# Designing a minibinder against a DUF1826 protein

The target is a DUF1826 domain-containing protein from Pseudomonadota.

Target sequence: MIAPSPSSASLTAPQPVPRPHTWSCDTPGGMVGIFEPGVQLAFYRRQPDPRIAAYLEAAVSAMHAGRSLLVQAGGAIPLDLPDRPGRAALLGDVEWITGLYTDLLGCPAAALRIEVLDKPMCPRFHVDRTGIRLTCTWRGPGTEFLDDAWANRERLGAGSGGRPDEESGLLRAGATVAHVPTFAIALLKGSLWQDNDGRGLIHRSPAIPAADAPRVMMSLDAVWER

Starting binder: MSRRFIRRAIRFAFRMLERLTRAGGSRADLREFAELLEELLEEYLAANADDDDDDDGFSDEEIAEFFAAIEYVLDQIYRR

Backbone model:
């Protein structure tokens, strides 16, 4: 139980939610924690790969708006990325992560997106109407998220009254916005996941410091051919 | 840990082993998923020792296949 802050009213106490809410691990096999009913975010912490970091430093200006394609489980992933040293390391990571995701879910295909972002794509806190989505940020800050204990879900979307996240009542007093670490492979549960209605990870795209721009990340969504 | 959770995790670990074996995955990755599969199978079998048959459970043939995959991978790792 997190104690209220010294300046708090009765609304500073966290609300009870199933625990654990988030799961972190240091091995890719540990990501099975996403299947625990209460878990809304699982991520595998990884050391940054200097070959990928160097590649993106050299190549990002030529990557333009990113890439979007449908990939079959176990199939080739054709990506037309700039030909610079380290390209193979990035492509290998995309293949590794995609295989991990399709094996985790047992889906026959996935929608793969590579995003190159000068500014936040979805800067307001929200919940995806999806199953389990994978993200990994190679350059720039990772996804921002809230623990359900510190959020008032009724203030999401229309419930915000159009006010910024910090002013809508979404965050309970004392709430802290957390980040998925750069290079971590993250699994985000959406509201359409089995028995997850009314839940799903509350998250948003992070602000991007000029020194880290553009942010480069990938995402995967399962495609169930039926 | 629920039965559904354990079954999903077993299928994940087995699919990873099959794919990495076919594709020539790294020894570290093969070890990771072989050890994961073995740990999950031990938990699965312990939980089912005296239970009624589970229609959603693994068959004896499937269990044998999972252990065969573990043995194959561990043999490959120890040859080096």

All structures and binding outcomes here are computed, not measured.

## 1. F5L/F12Y/D29Q

How does F5L/F12Y/D29Q compare with the starting binder, our initial template?

Result: Predicted binding is about unchanged, so the template stays. On binder helix 1, L5 keeps the target's F35 but trades V32 and E36 for W193. Y12 preserves phenylalanine's packing and adds a hydrogen bond to the target's P28 backbone. Position 29 makes no steady contact either way.

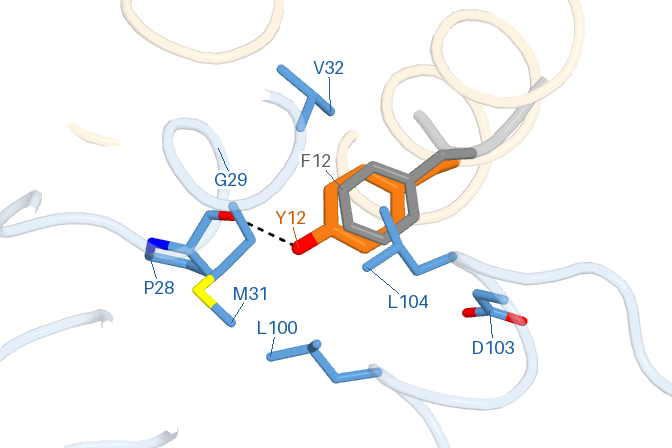
F12Y near the target's P28, V32, L100 and L104, with the old side chain gray, the new orange and target residues blue. In every panel, a dashed line is a polar contact in that particular model; the discussion ignores those that don't recur across predictions.

## 2. R15K/R19A/L36Y

What does R15K/R19A/L36Y do?

Result: This candidate ranks far lower and is dropped. K15 forms a salt bridge with the target's D103, but A19 loses arginine's hold on G99 and D103. On binder helix 2, the bulkier Y36 leaves the target's G29 for L11, V32 and E36, and the pose shifts. Lost anchoring or added bulk could be responsible.

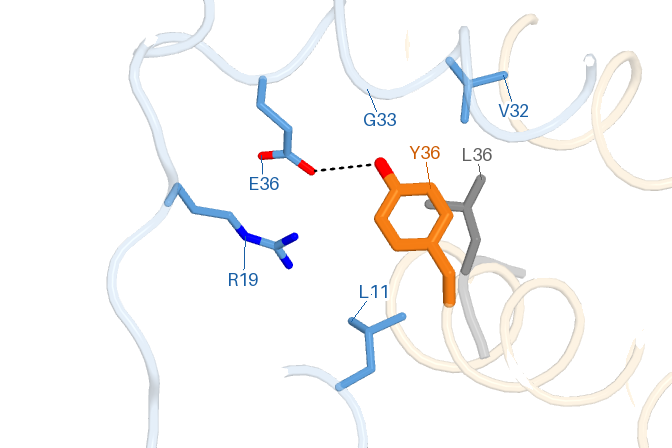
L36Y near the target's L11, V32 and E36, with the old binder overlaid on the new pose.

## 3. F33Y

What does one extra hydroxyl, F33Y, do on helix 2?

Result: It is predicted to weaken binding, so F33 stays. Tyrosine hydrogen-bonds to the target's G29 backbone but stops packing against P28. Nonpolar contact with that proline may be worth more than the new bond.

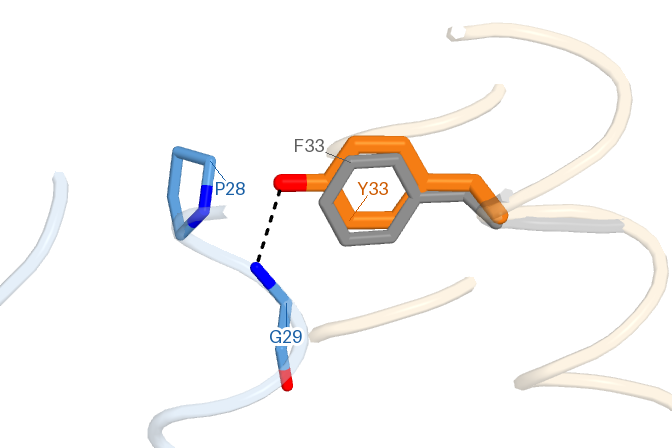
F33Y beside the target's P28 and G29.

## 4. E32T

Does the shorter, neutral side chain of E32T matter?

Result: The predicted effect is neutral, and the template stands. The binder's E32 packs against the target's T27 and P28 and hydrogen-bonds to T27 and the G29 backbone. Threonine keeps only the T27 packing, so those bonds appear dispensable.

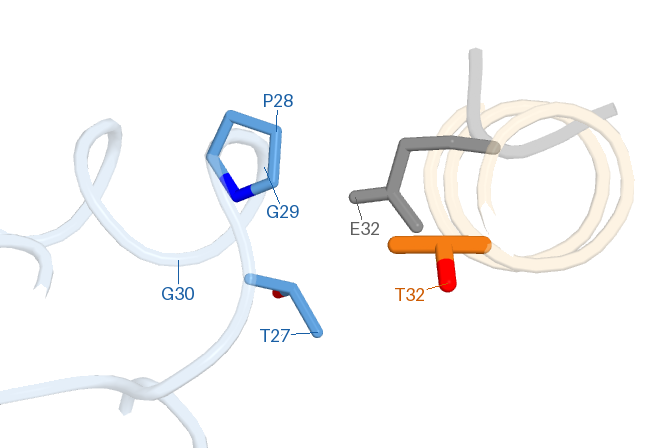
E32T beside the target's T27, P28 and G29.

## 5. E32R

What about reversing the charge with E32R?

Result: The candidate is a far poorer predicted binder and is discarded. Arginine touches only the target's T27, just as threonine does, so contacts don't explain the difference. A long, positive side chain may be unwelcome here.

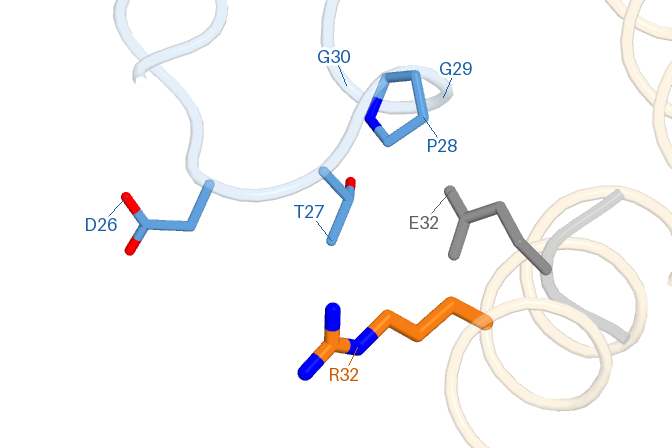
E32R near the target's D26, T27 and P28.

## 6. D29E

How does lengthening an acid with D29E play out?

Result: The ranking barely moves, and D29 remains. Neither side chain makes steady contact with the target from this spot on helix 2.

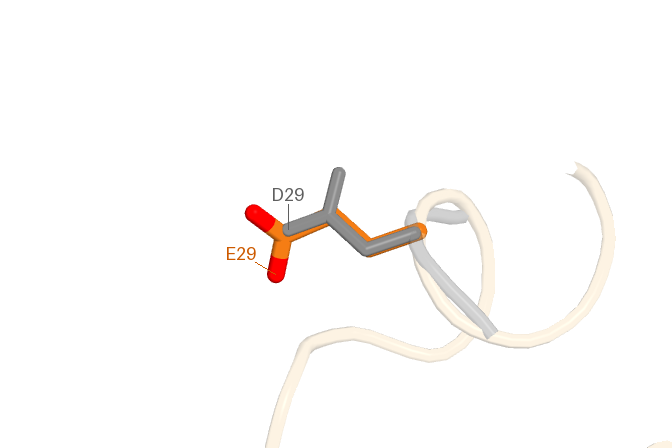
D29E, with no target residue close enough to draw.

## 7. R8S/R15K/E32D

What follows from three shorter side chains, R8S/R15K/E32D?

Result: By the model, this candidate is far less likely to bind, and it is set aside. R8 lies against the target's F35 and W193 and hydrogen-bonds to Q194, while serine reaches none of them. K15 loses the D103 backbone bond, and D32 keeps T27 packing and the G29 bond. Emptying position 8 is a plausible cause, though not isolated.

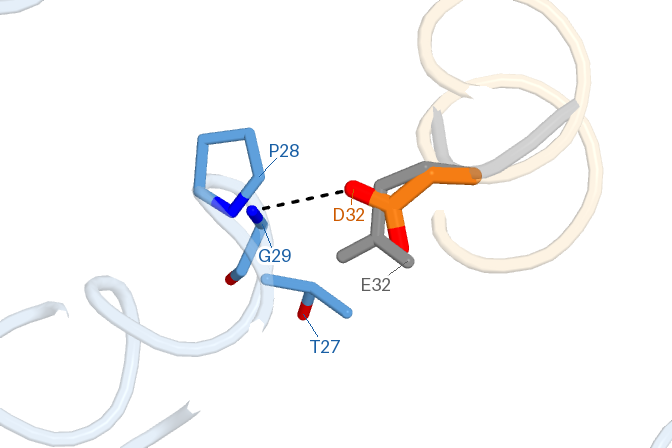
E32D beside the target's T27, P28 and G29.

## 8. S2T/R8Q/R15K

How does S2T/R8Q/R15K fare?

Result: It ranks higher and becomes the template. Glutamine is long enough to keep the target's F35, and its amide hydrogen-bonds to the D103 and L104 backbones. K15 packs against D103, while T2 makes no steady contact. K15 also appears in candidate 7, which points tentatively toward Q8 as the useful swap.

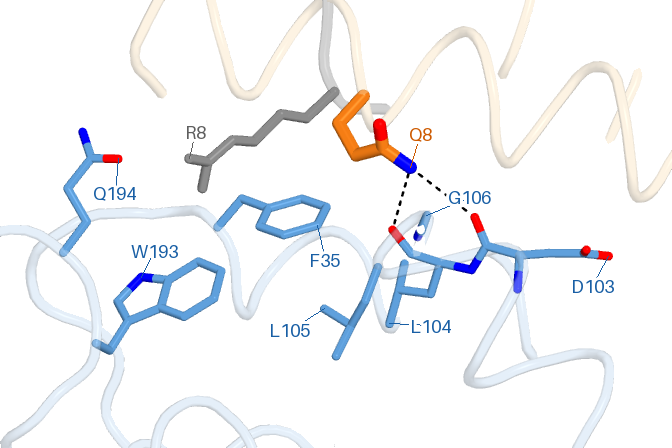
R8Q among the target's F35, D103, L104 and W193.

## 9. F5G/K15R/F33W

What happens with F5G/K15R/F33W?

Result: The predicted effect is positive, and all three swaps carry forward. G5 gives up packing on the target's F35, W193 and Q194, only grazing F35, while the binder's M1 and T2 now reach the target's E36 and P37. R15 regains the D103 backbone bond, although Q8 loses its backbone bonds. W33 covers the target's P28 and G29. No single swap can claim the gain.

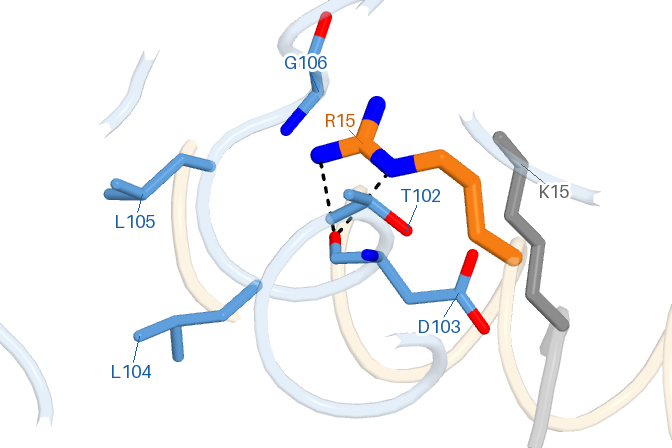
K15R beside the target's D103 and G106.

## 10. M16Q

What does a polar side chain, M16Q, do on helix 1?

Result: It is predicted to strengthen binding and joins the template. Glutamine packs against the target's L100 and D103, as methionine does, and adds a hydrogen bond to D103. Its amide probably suits this boundary between nonpolar and acidic surface.

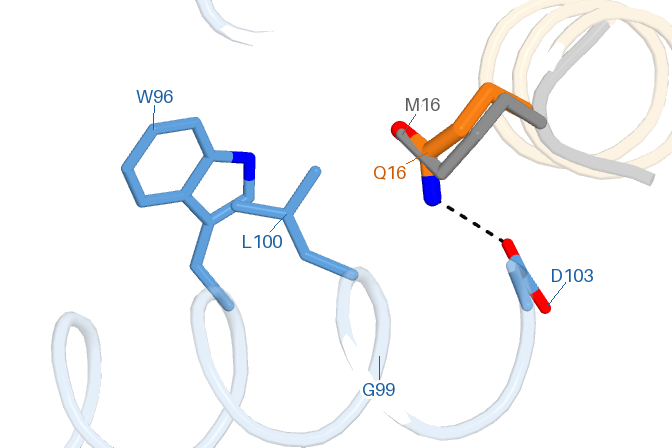
M16Q beside the target's L100 and D103.

## 11. R15E/R19K/W33Y

Where does R15E/R19K/W33Y land?

Result: It ranks lower, leaving the template in place. E15 puts negative charge beside the target's acidic D103, though K19 preserves the salt bridge. Y33 retains G29 but loses the target's P28 and L100, echoing candidate 3. Repulsion and reduced packing may both contribute.

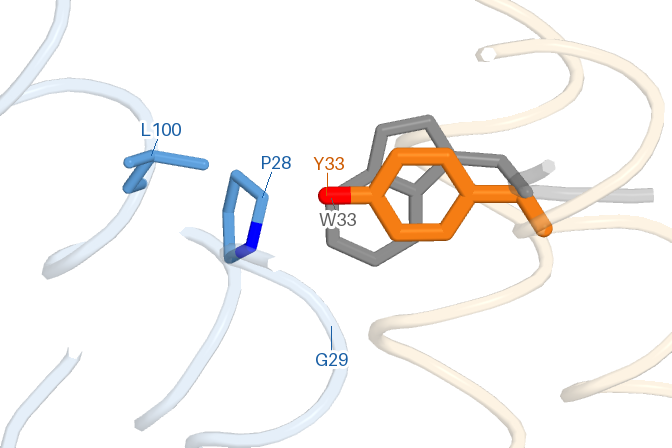
W33Y near the target's P28, G29 and L100.

## 12. L41I

Does L41I on helix 2 make a difference?

Result: Predicted binding holds level, and L41 stays. Neither isomer has steady contact with the target.

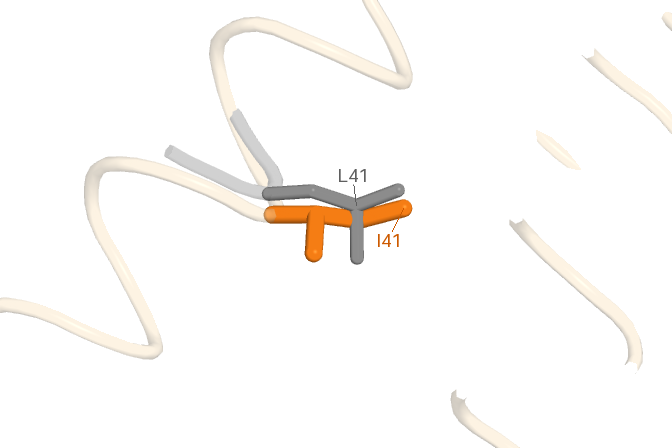
L41I, with no target residue within drawing range.

## 13. F12L/Q16E/L36I

What comes of F12L/Q16E/L36I?

Result: The candidate ranks far lower and is dropped. The model cannot place it confidently, so its contacts are unknown. Leucine may underfill F12's site among the target's V32, L100 and L104, and E16 could repel D103. I36 changes the shape facing the target's G29.

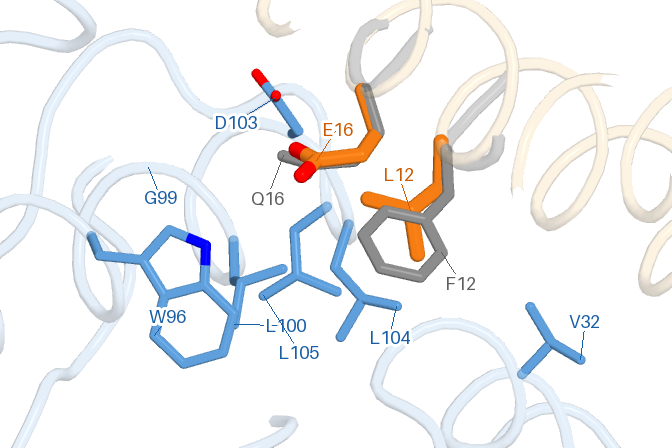
F12L and Q16E overlaid on the template's pose, near the target's V32, L100, D103 and L104.

## 14. Q8R/W33F/L37A

How about Q8R/W33F/L37A?

Result: It is a comparable predicted binder, so the template is kept. R8 matches Q8's current contacts with the target's F35, W193 and Q194, suggesting either serves here. F33 loses L100 but holds P28 and G29. The binder's position 37 stays off the interface.

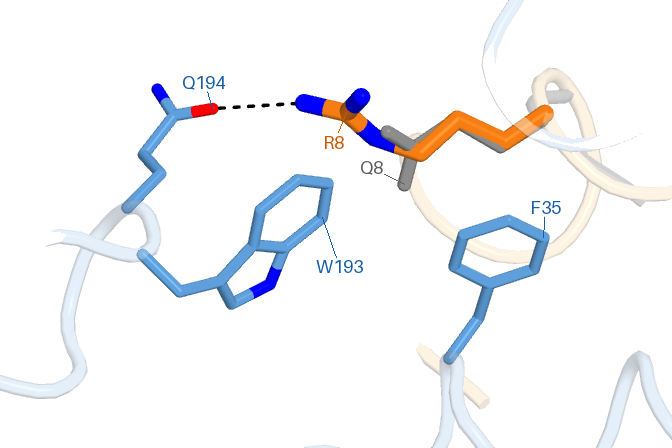
Q8R beside the target's F35, W193 and Q194.

## 15. Q8H/F12W/E32K

What is the effect of Q8H/F12W/E32K?

Result: It is predicted to weaken binding greatly and is not kept. H8 holds the target's F35 but loses W193 and Q194. W12 adds G29 packing and an L100 backbone bond, so extra contacts guarantee nothing. K32 rests against the target's T27 and may share the liability of arginine in candidate 5.

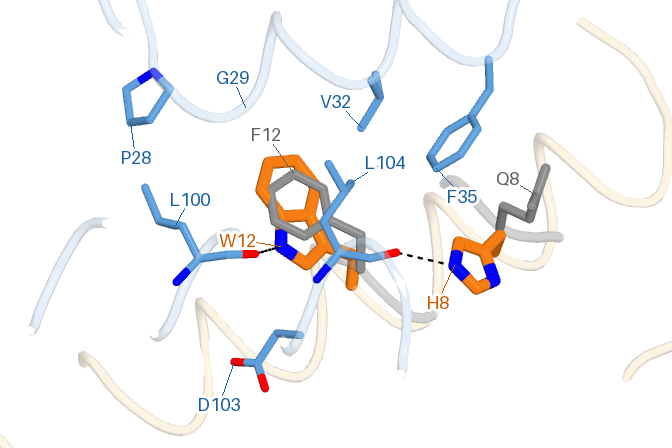
F12W and Q8H near the target's V32, F35, L100 and L104.

## 16. R15T/R19L/L36V

How does the binder respond to R15T/R19L/L36V?

Result: The predicted effect is negative, and the template stands. T15 loses the backbone bond to the target's D103, L19 cannot form the salt bridge, and V36 only brushes G29. The pose shifts, bringing the binder's E43 near the target's like-charged E36. Weaker anchoring at D103 may allow this drift.

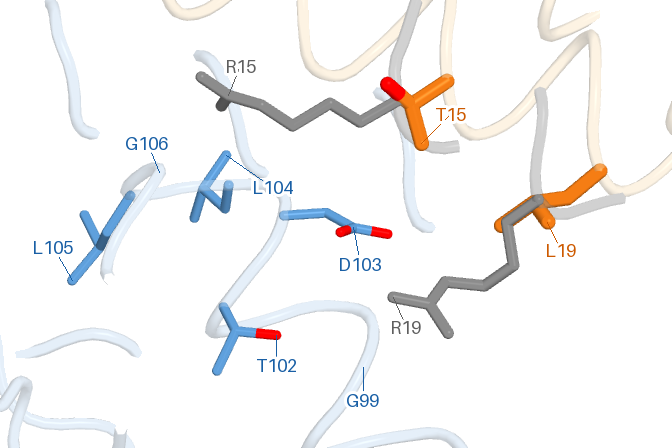
R15T and R19L near the target's G99 and D103.

## 17. R4K/Q16P/E32N

What does R4K/Q16P/E32N bring?

Result: This is a much poorer predicted binder and is discarded. K4 trades the salt bridge to the target's D195 for a hydrogen bond to Q194, and N32 loses a faint T27 contact. P16 gives up L100 packing and the D103 bond. Lacking a backbone NH, proline may also distort helix 1.

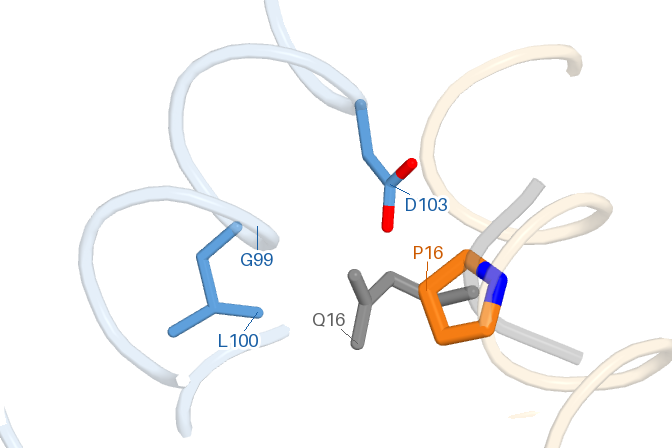
Q16P near the target's G99, L100 and D103.

## 18. T2N/Q8R/E32D

How does T2N/Q8R/E32D compare?

Result: It ranks about level, so the template stays. N2 only skims the target's P37, R8 again reproduces glutamine's contacts, and D32 makes no steady contact. Tolerance of D32 here adds to the suspicion on S8 in candidate 7.

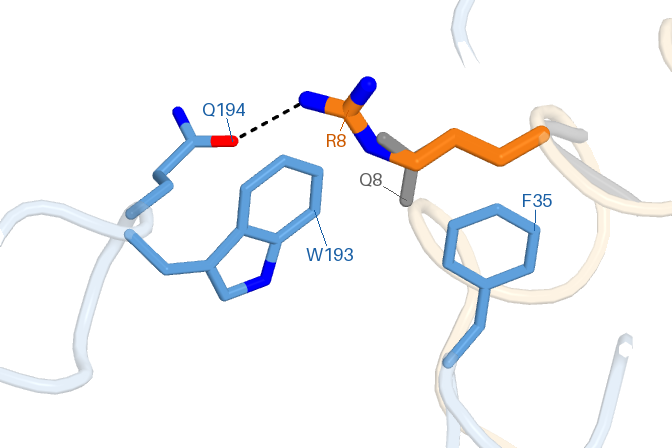
Q8R against the target's F35, W193 and Q194.

## What the target wants

The best design is candidate 10, carrying S2T/F5G/R8Q/M16Q/F33W. It ranks far higher than the start, with a confidently predicted interface.

Final binder: MTRRGIRQAIRFAFRQLERLTRAGGSRADLREWAELLEELLEEYLAANADDDDDDDGFSDEEIAEFFAAIEYVLDQIYRR

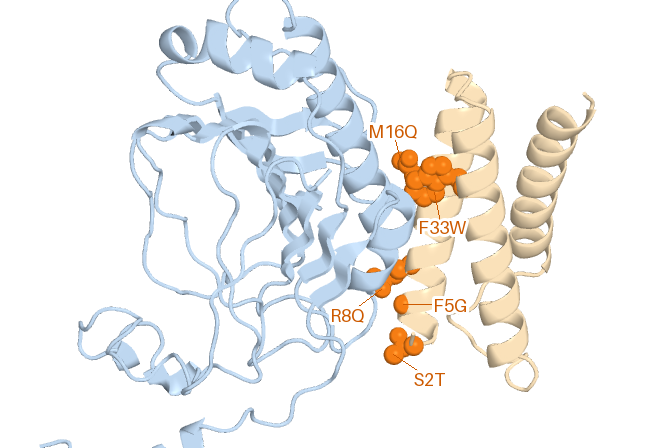
The final complex, with the target pale blue, the binder pale orange and changed side chains as orange spheres.

The predictions favor an aromatic residue at binder position 12, against the target's V32, L100 and L104; phenylalanine serves, and tyrosine appears tolerated. Around the target's D103 they favor hydrogen-bond donors and positive charge: R15, Q16 and R19.

Binder position 8 suits a long polar side chain, glutamine or arginine, reaching the target's F35, W193 and Q194, with the binder's R4 pairing with D195 nearby. On helix 2, tryptophan or phenylalanine at 33 covers the target's P28 and G29, supported by the binder's L36. Binder positions 5, 29, 37 and 41 tolerate the swaps tried.

The clearest things to avoid, by the model, are arginine at 32 and tyrosine at 33. Combined swaps also caution against acids facing D103, proline at 16, lysine at 32, a short side chain at 8, resizing 12 or 36, and removing the charge at 19.